# Mutating a helical minibinder against archemetzincin

The site on archemetzincin posed a problem of mixed chemistry: aromatic side chains lay among charged and polar groups, on both helices and loops. A binder had to cover the rings while leaving their polar neighbours with partners or water. All structures here, and all reported gains, losses and ties, were computed rather than measured.

Target sequence: MSRIHIVPINEIDPSFLSRLSLCLEERFLYEFVVEKSLTLPASSINPTRKQFFLNTIISKIQAARPGPGYVLALTHFDLYKTSHNFIFGDANEHEQVAVVSLHRLRADFYGDGPDENTLFQRTLKECVHELGHAFGLKHCYNARCVMYFSNSIYDTDSKLSYFCESCDRRSRAKTQ

Starting binder, 64 residues: MVEEMLKEFEKLAEKFDELYEKDPEAALLKYPDEIDAAYYHLQKKGADLSKFARVARYVFQNVF

Predicted starting complex, target first:
């Protein structure tokens, strides 16, 4: 069975990652393995934006892939890419990589008090969404499907952390 | 409540528009996080945000 490697970019709480891997295994026919973190130095930040460029993350992953299989990279860093002020995540089907930023998934980013469960549920949804893209899925028009396009965190909160039946079938066809 | 939140958001959107006219890069660095948070709380309250579609487009830019 193919593996999906969960790769933290800098440190992420191990119990958070362990809980996440179990939930992802429920949704996918893959073994999820939490790998040793990769370190991105603070000097890589864009000092004007206070954000890290997505391609810097991708380059780090490609230079240090833990083995065959998909990579799901997670980071606390705020990310941007060309023509985007920020991103929750990104995926590349050809490179078999998904990246998720926790920065804008935290409740305190929006002026609420810290809330671990909100962070976890948002992270799970974003991980399933970006892995769906890495498997070749496109956005879904079903607003309850995890592949529904989120314009804002409100859309993410409104959808489920599961594929709809149609997207689920397509994701399984990709895994063979 | 929602009306007061909308009035405060409207002021914030006007500040964004004013700076954007002068210096779009500065506006996109200064205001989006505050706008995102305020917009989110208005969405949770079911507010009609249709008049702010242009500001939302600049702030959110298809994050997925």
């Amino acid at each position: 069975m193919s593996r999906i490697h969960i790769v933290p970019i800098n440190e992420i709480d191990p119990s958070f990652l362990s809980r996440l891997s179990l939930c992802l295994e429920e949704r996918f026919l893959y073994e999820f393995v939490v790998e040793k973190s990769l370190t991105l130095p603070a000097s890589s930040i864009n000092p004007t934006r206070k954000q890290f460029f997505l391609n810097t993350i991708i380059s780090k992953i490609q230079a240090a892939r833990p083995g065959p299989g998909y990579v799901l990279a997670l980071t606390h860093f705020d990310l941007y890419k060309t023509s985007h002020n920020f991103i929750f995540g990104d995926a590349n089907e050809h490179e078999q990589v998904a990246v998720v930023s926790l920065h804008r998934l935290r409740a305190d980013f929006y002026g609420d008090g810290p809330d671990e469960n909100t962070l976890f549920q948002r992270t799970l949804k974003e991980c399933v969404h970006e892995l769906g893209h890495a498997f070749g899925l496109k956005h879904c028009y079903n607003a309850r499907c995890v592949m529904y396009f989120s314009n804002s965190i409100y859309d993410t909160d409104s959808k489920l952390s599961y594929f709809c039946e149609s997207c689920d079938r397509r994701s399984r066809a990709k895994t063979q | 409540m929602v009306e007061e939140m909308l009035k405060e958001f409207e002021k914030l959107a006007e500040k964004f528009d004013e700076l954007y006219e002068k210096d779009p890069e500065a506006a996109l660095l200064k205001y989006p996080d505050e706008i995102d948070a305020a917009y989110y709380h208005l969405q949770k309250k079911g507010a009609d945000l249709s008049k702010f579609a242009r500001v939302a487009r600049y702030v959110f830019q298809n994050v997925f």

The binder's second helix ran across target F109, Y110 and Y154, while its third helix and tail lay near target N85 and F149. Each candidate was built on and compared with the baseline, the best design up to that point. Residues belong to the binder unless marked as the target's.

## Y58R/F64R

Y58R/F64R gave a better predicted binder and became the baseline. Position 58, in helix 3, lost its backbone hydrogen bond to target N85. At the tail, F64 had rested against target F88 and F149, whereas arginine only grazed target K81, H84 and F149. These losses did not explain the gain, and neither mutation was tested alone.

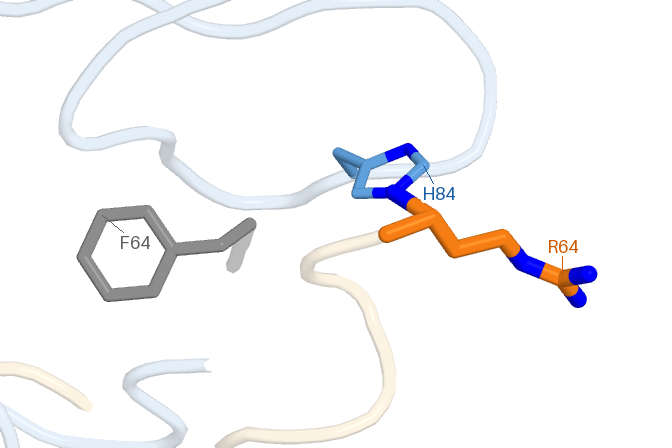
F64R near target H84, with the old binder laid onto the new pose, the old side chain gray, the new one orange and the target blue. Here and below, any dashes link polar atoms that lie close in one sampled model; the text counts only contacts that most of the models share.

## D33N/Y40L

D33N/Y40L was predicted to weaken binding greatly and was dropped. In helix 2, D33 had formed a salt bridge with target R104 and touched target F109. Y40 had nestled among target Y110, I153 and Y154 and hydrogen-bonded to target R122. The candidate could not be placed reliably, perhaps for want of the charge, the phenol ring or both.

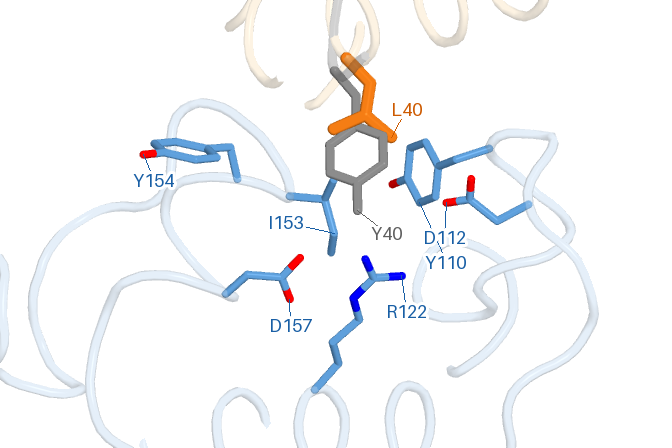
Y40L among target Y110, R122, I153 and Y154.

## L28M/A37F

L28M/A37F, both in helix 2, was inferior by the score and was discarded. M28 kept the backbone hydrogen bond to target N85 but lost leucine's packing there. F37 extended alanine's contact with target Y110 to target G111. Other contacts formed nearby while D33 left target F109, suggesting that the helix had settled less favorably.

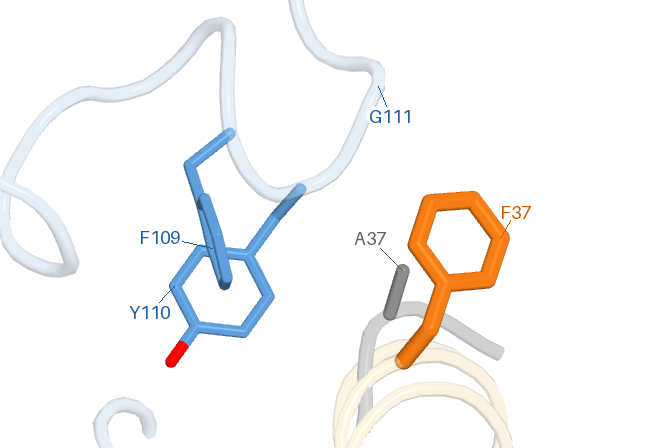
A37F beside target F109, Y110 and G111.

## Q43Y/K44Y

Q43Y/K44Y was predicted to destabilize the complex severely, so the baseline stood. Both original helix 2 residues had leaned on target Y154, with Q43 hydrogen-bonded to target S152 and K44 paired with the charge of target D112. No dependable pose emerged; two bulky rings may have crowded this patch.

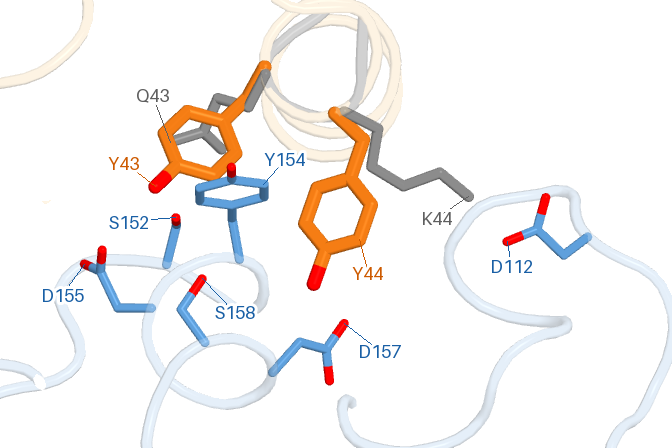
Q43Y/K44Y laid onto the earlier pose, near target D112, S152 and Y154.

## E14D

E14D left predicted binding about the same and was not kept. Neither acid at this helix 1 position made a lasting contact with the target.

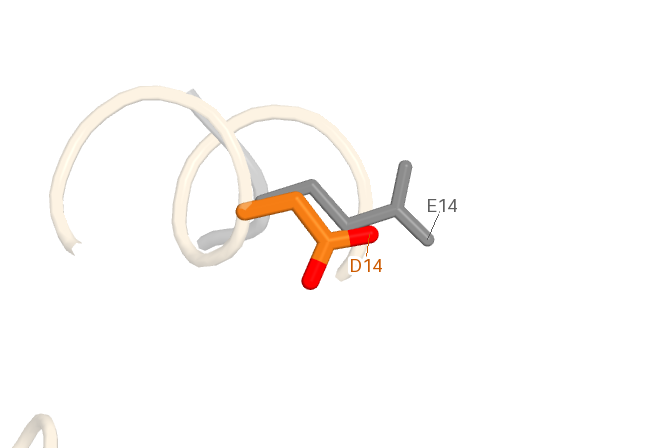
E14D, with no target residue close enough to draw.

## M1G/D36I

M1G/D36I was predicted to strengthen binding and was carried forward. D36, in helix 2, had only skimmed target F86, R104, F109 and Y110. Isoleucine settled against the rings of target F86 and Y110, and V63 gained contact with target N151. Position 1 had no steady contact either way. A hydrocarbon plausibly suited the aromatic patch better than a carboxylate, although D36I was not isolated.

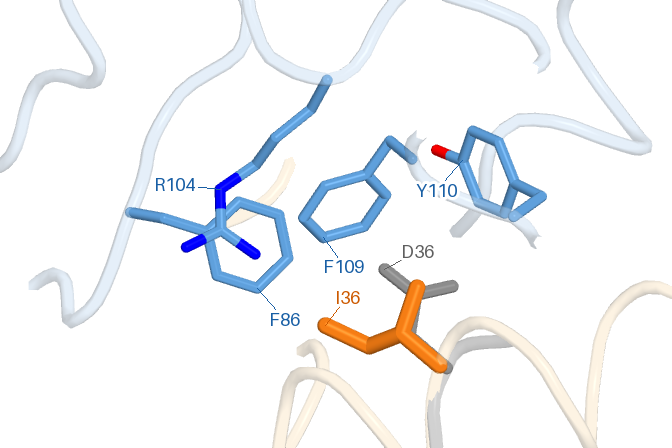
D36I among target F86, R104, F109 and Y110.

## P32M

P32M was predicted to stabilize the complex and joined the baseline. Proline had scarcely reached target N85, whereas methionine lay against target N85 and F86. The backbones of R58 and V59 gained hydrogen bonds to target N85, while the tail lost contacts with target H84 and N151. The flexible side chain probably filled a gap, and removing proline may also have eased helix 2.

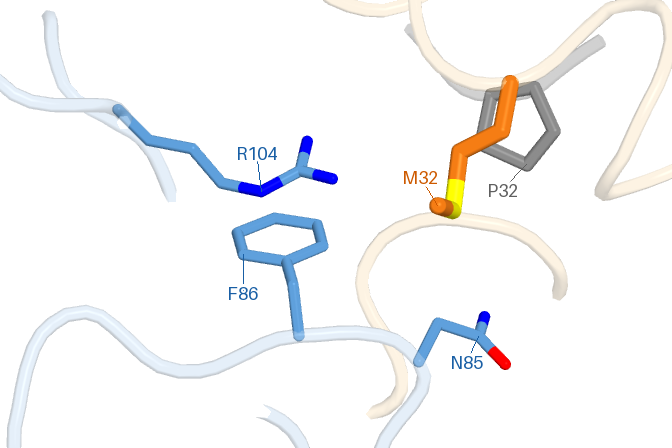
P32M beside target N85, F86 and R104.

## L28N/L29Q

L28N/L29Q was about level by the score and was not adopted. N28 replaced packing against target N85 with a hydrogen bond. Q29 gave up leucine's fit against target T48 and R49, merely brushing the former. The effects may have been small or may have cancelled.

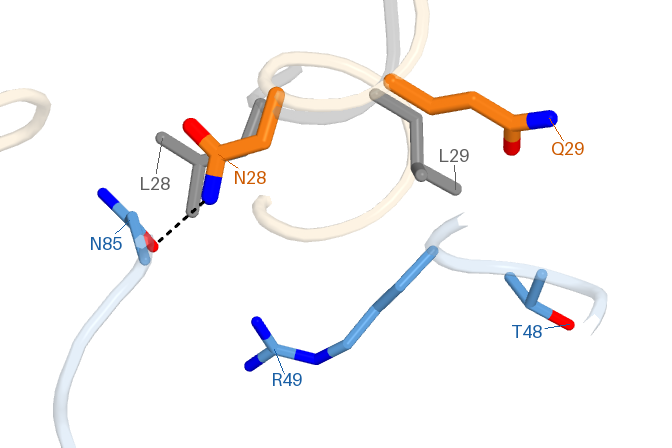
L28N/L29Q near target T48, R49 and N85.

## Q43L/V63Y

With Q43L/V63Y, predicted binding hardly moved, and the baseline stayed. L43 retained contact with target Y154 but lost the hydrogen bond to target S152. In the tail, Y63 turned a marginal contact with target H84 into a closer one, to no net benefit.

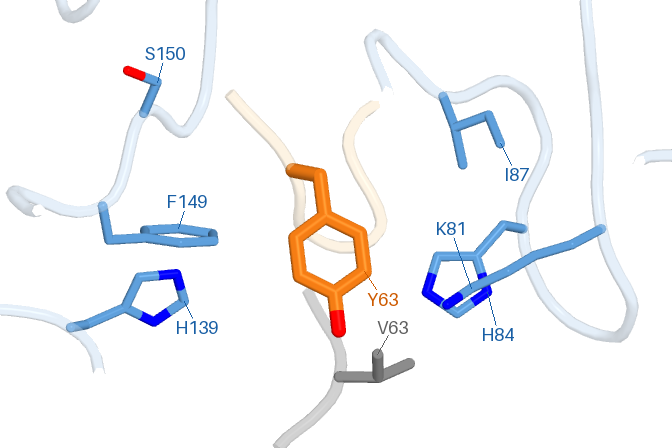
V63Y near target H84, I87 and F149, with the old binder laid onto the new pose.

## A37D/F60Y

A37D/F60Y produced a poorer predicted binder and was rejected. D37 still met target Y110, and Y60, in helix 3, added target N151 to its contacts with target F86 and S152. Elsewhere H41 and N62 gained contacts, while L29 lost target R49. Placing a carboxylate against a ring may have cost hydration, but the added hydroxyl could also have been responsible.

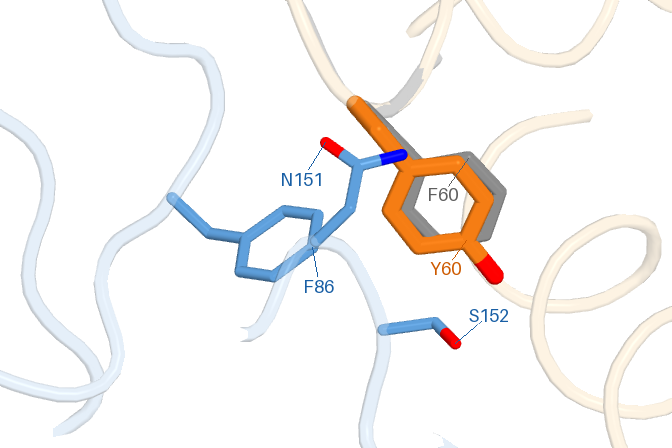
F60Y beside target F86, N151 and S152.

## V59I

V59I had little effect on predicted stability and was set aside. Its hydrogen bond to target N85 persisted, as might be expected of one made by the backbone. New tail contacts with target H84, F86 and F88 brought no evident advantage.

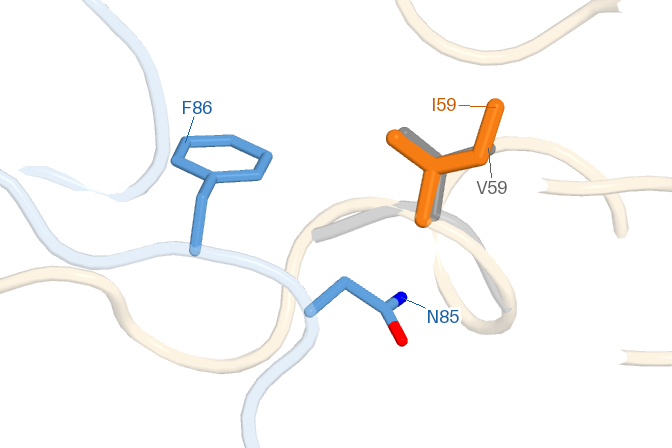
V59I next to target N85 and F86.

## Q43L/N62A

Q43L/N62A was a comparable predicted binder and was not retained. Leucine again kept target Y154 and lost target S152, suggesting that this hydrogen bond was dispensable. Tail position 62 remained at the fringe of target F149, and L29 slipped from target R49.

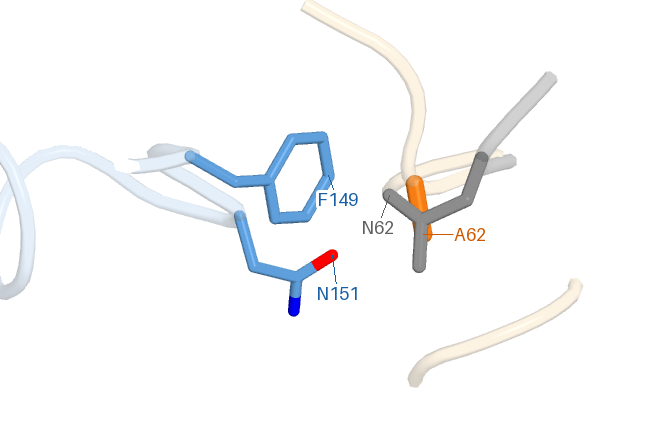
N62A near target F149 and N151.

## Q61N

Q61N neither boosted nor diminished predicted binding appreciably, and Q61 stayed. Glutamine had hovered by target S83, H84 and N85. The shorter amide touched the histidine and hydrogen-bonded to the backbone of the other two, perhaps only replacing bonds to water.

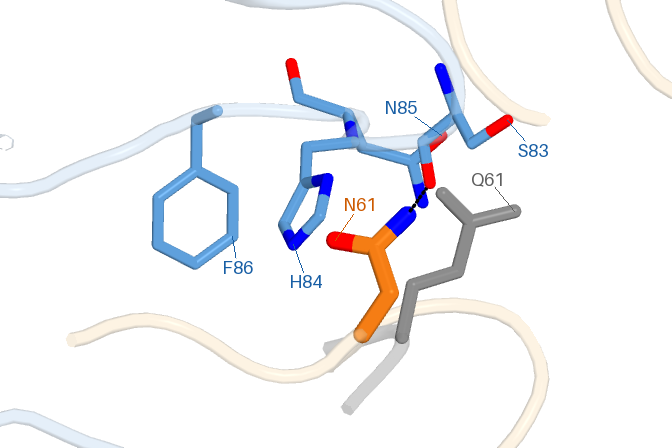
Q61N alongside target S83, H84, N85 and F86.

## K44V/Q61N

K44V/Q61N roughly tied with the baseline by the score and did not replace it. Valine preserved lysine's contact with target Y154, so the charge seemed unnecessary. This time N61 made only glancing contacts, casting doubt on its earlier hydrogen bonds.

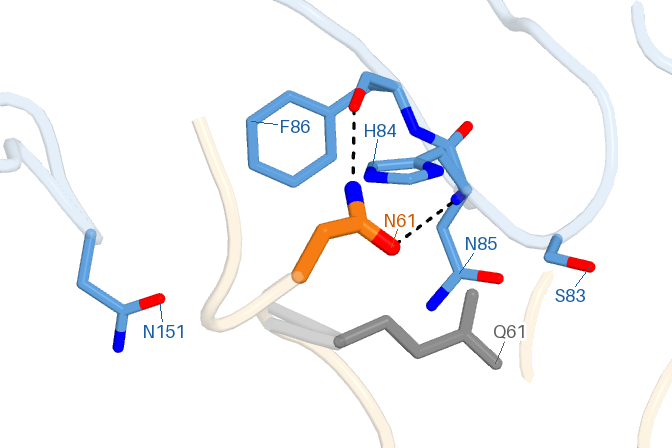
Q61N near target S83, H84, N85 and N151.

## M32W

M32W was predicted to diminish binding sharply, and methionine was retained. Tryptophan still met target N85 and F86 and also reached target Q51. The contacts alone did not explain the drop, but the rigid indole may have been too large for the space.

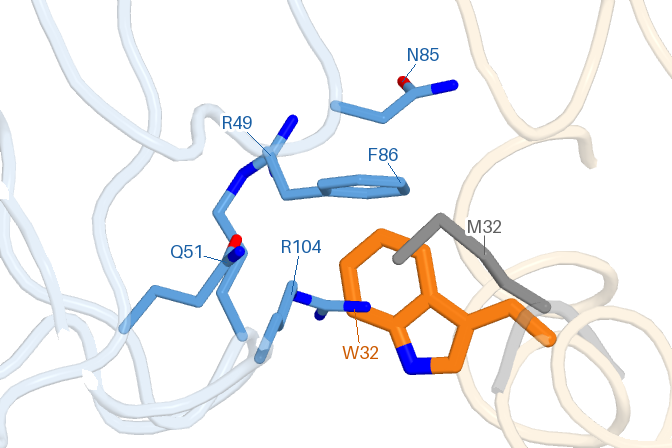
M32W among target R49, Q51, N85, F86 and R104.

## H41Q/V63P

Predicted binding was essentially unchanged by H41Q/V63P, which was not kept. In helix 2, Q41 preserved the hydrogen bond to the backbone of target Y110 and added one to target D112. K44 traded target Y154 for a salt bridge with that aspartate, Q43 lost its bond to target S152, and P63 made no steady contact.

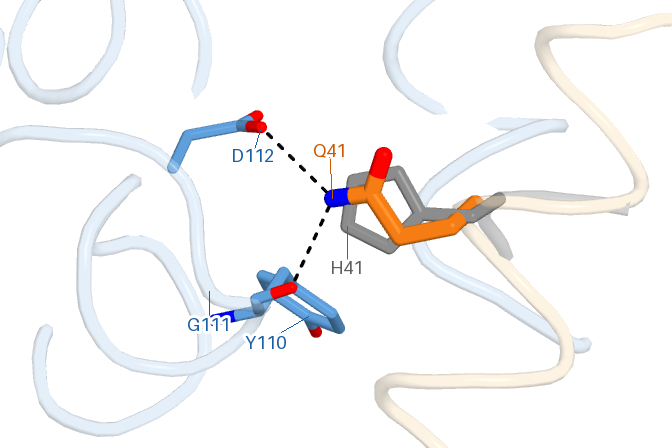
H41Q beside target Y110, G111 and D112.

## Q43E

Q43E yielded a similar predicted binder, leaving the baseline in place. Glutamate kept both the hydrogen bond to target S152 and the contact with target Y154. The nearby negative charge of target D155 carried no apparent net cost.

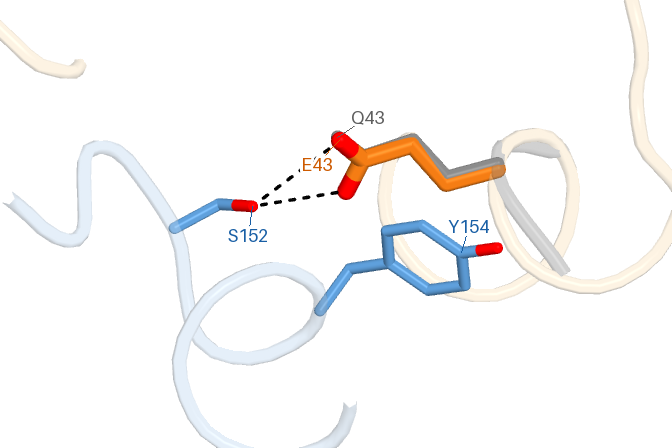
Q43E next to target S152 and Y154.

## L29D/N62H

L29D/N62H made little difference by the score and was not adopted. D29 gave up leucine's packing against target T48 and R49, keeping a faint touch on the threonine. H62 lost asparagine's slight contacts with target F149 and N151. Both positions appeared peripheral.

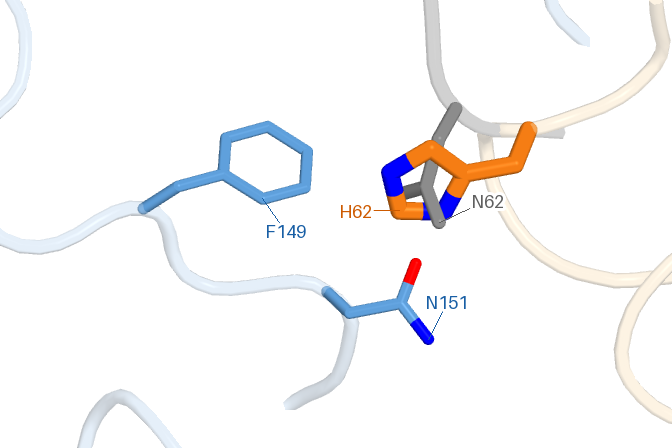
N62H near target F149 and N151.

## The final design and what the target favored

The best design was the baseline reached with P32M. It carried M1G/P32M/D36I/Y58R/F64R and was a far better predicted binder than the start, with a confidently modelled interface.

Final binder: GVEEMLKEFEKLAEKFDELYEKDPEAALLKYMDEIIAAYYHLQKKGADLSKFARVARRVFQNVR

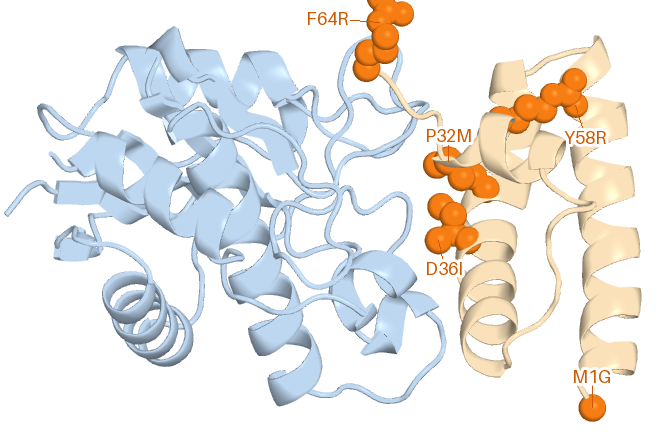
The final complex, with the target pale blue, the binder pale orange and side chains that differ from the start as orange spheres.

The predictions favored a second helix that covered the target's aromatic residues with moderately sized nonpolar side chains. Methionine at 32, against target N85 and F86, was the only improvement isolated to one mutation. Isoleucine at 36, finally against target F86, F109 and Y110, probably helped too. Around them, the predictions favored keeping an acid at 33 for target R104, tyrosine at 40 for target Y110, R122 and Y154, a small alanine at 37 and phenylalanine at 60, although that evidence came from paired mutations. Helix 3 held target N85 through its backbone at 58 and 59.

Positions 29, 41, 43, 44 and 61 to 63 tolerated some substitutions, and extra tail contacts or hydrogen bonds did not by themselves boost predicted binding. The changes to avoid were tryptophan at 32, tyrosines at both 43 and 44, and the joint loss of the D33 charge and Y40 ring. With less certainty, the predictions also argued against bulk or negative charge at 37.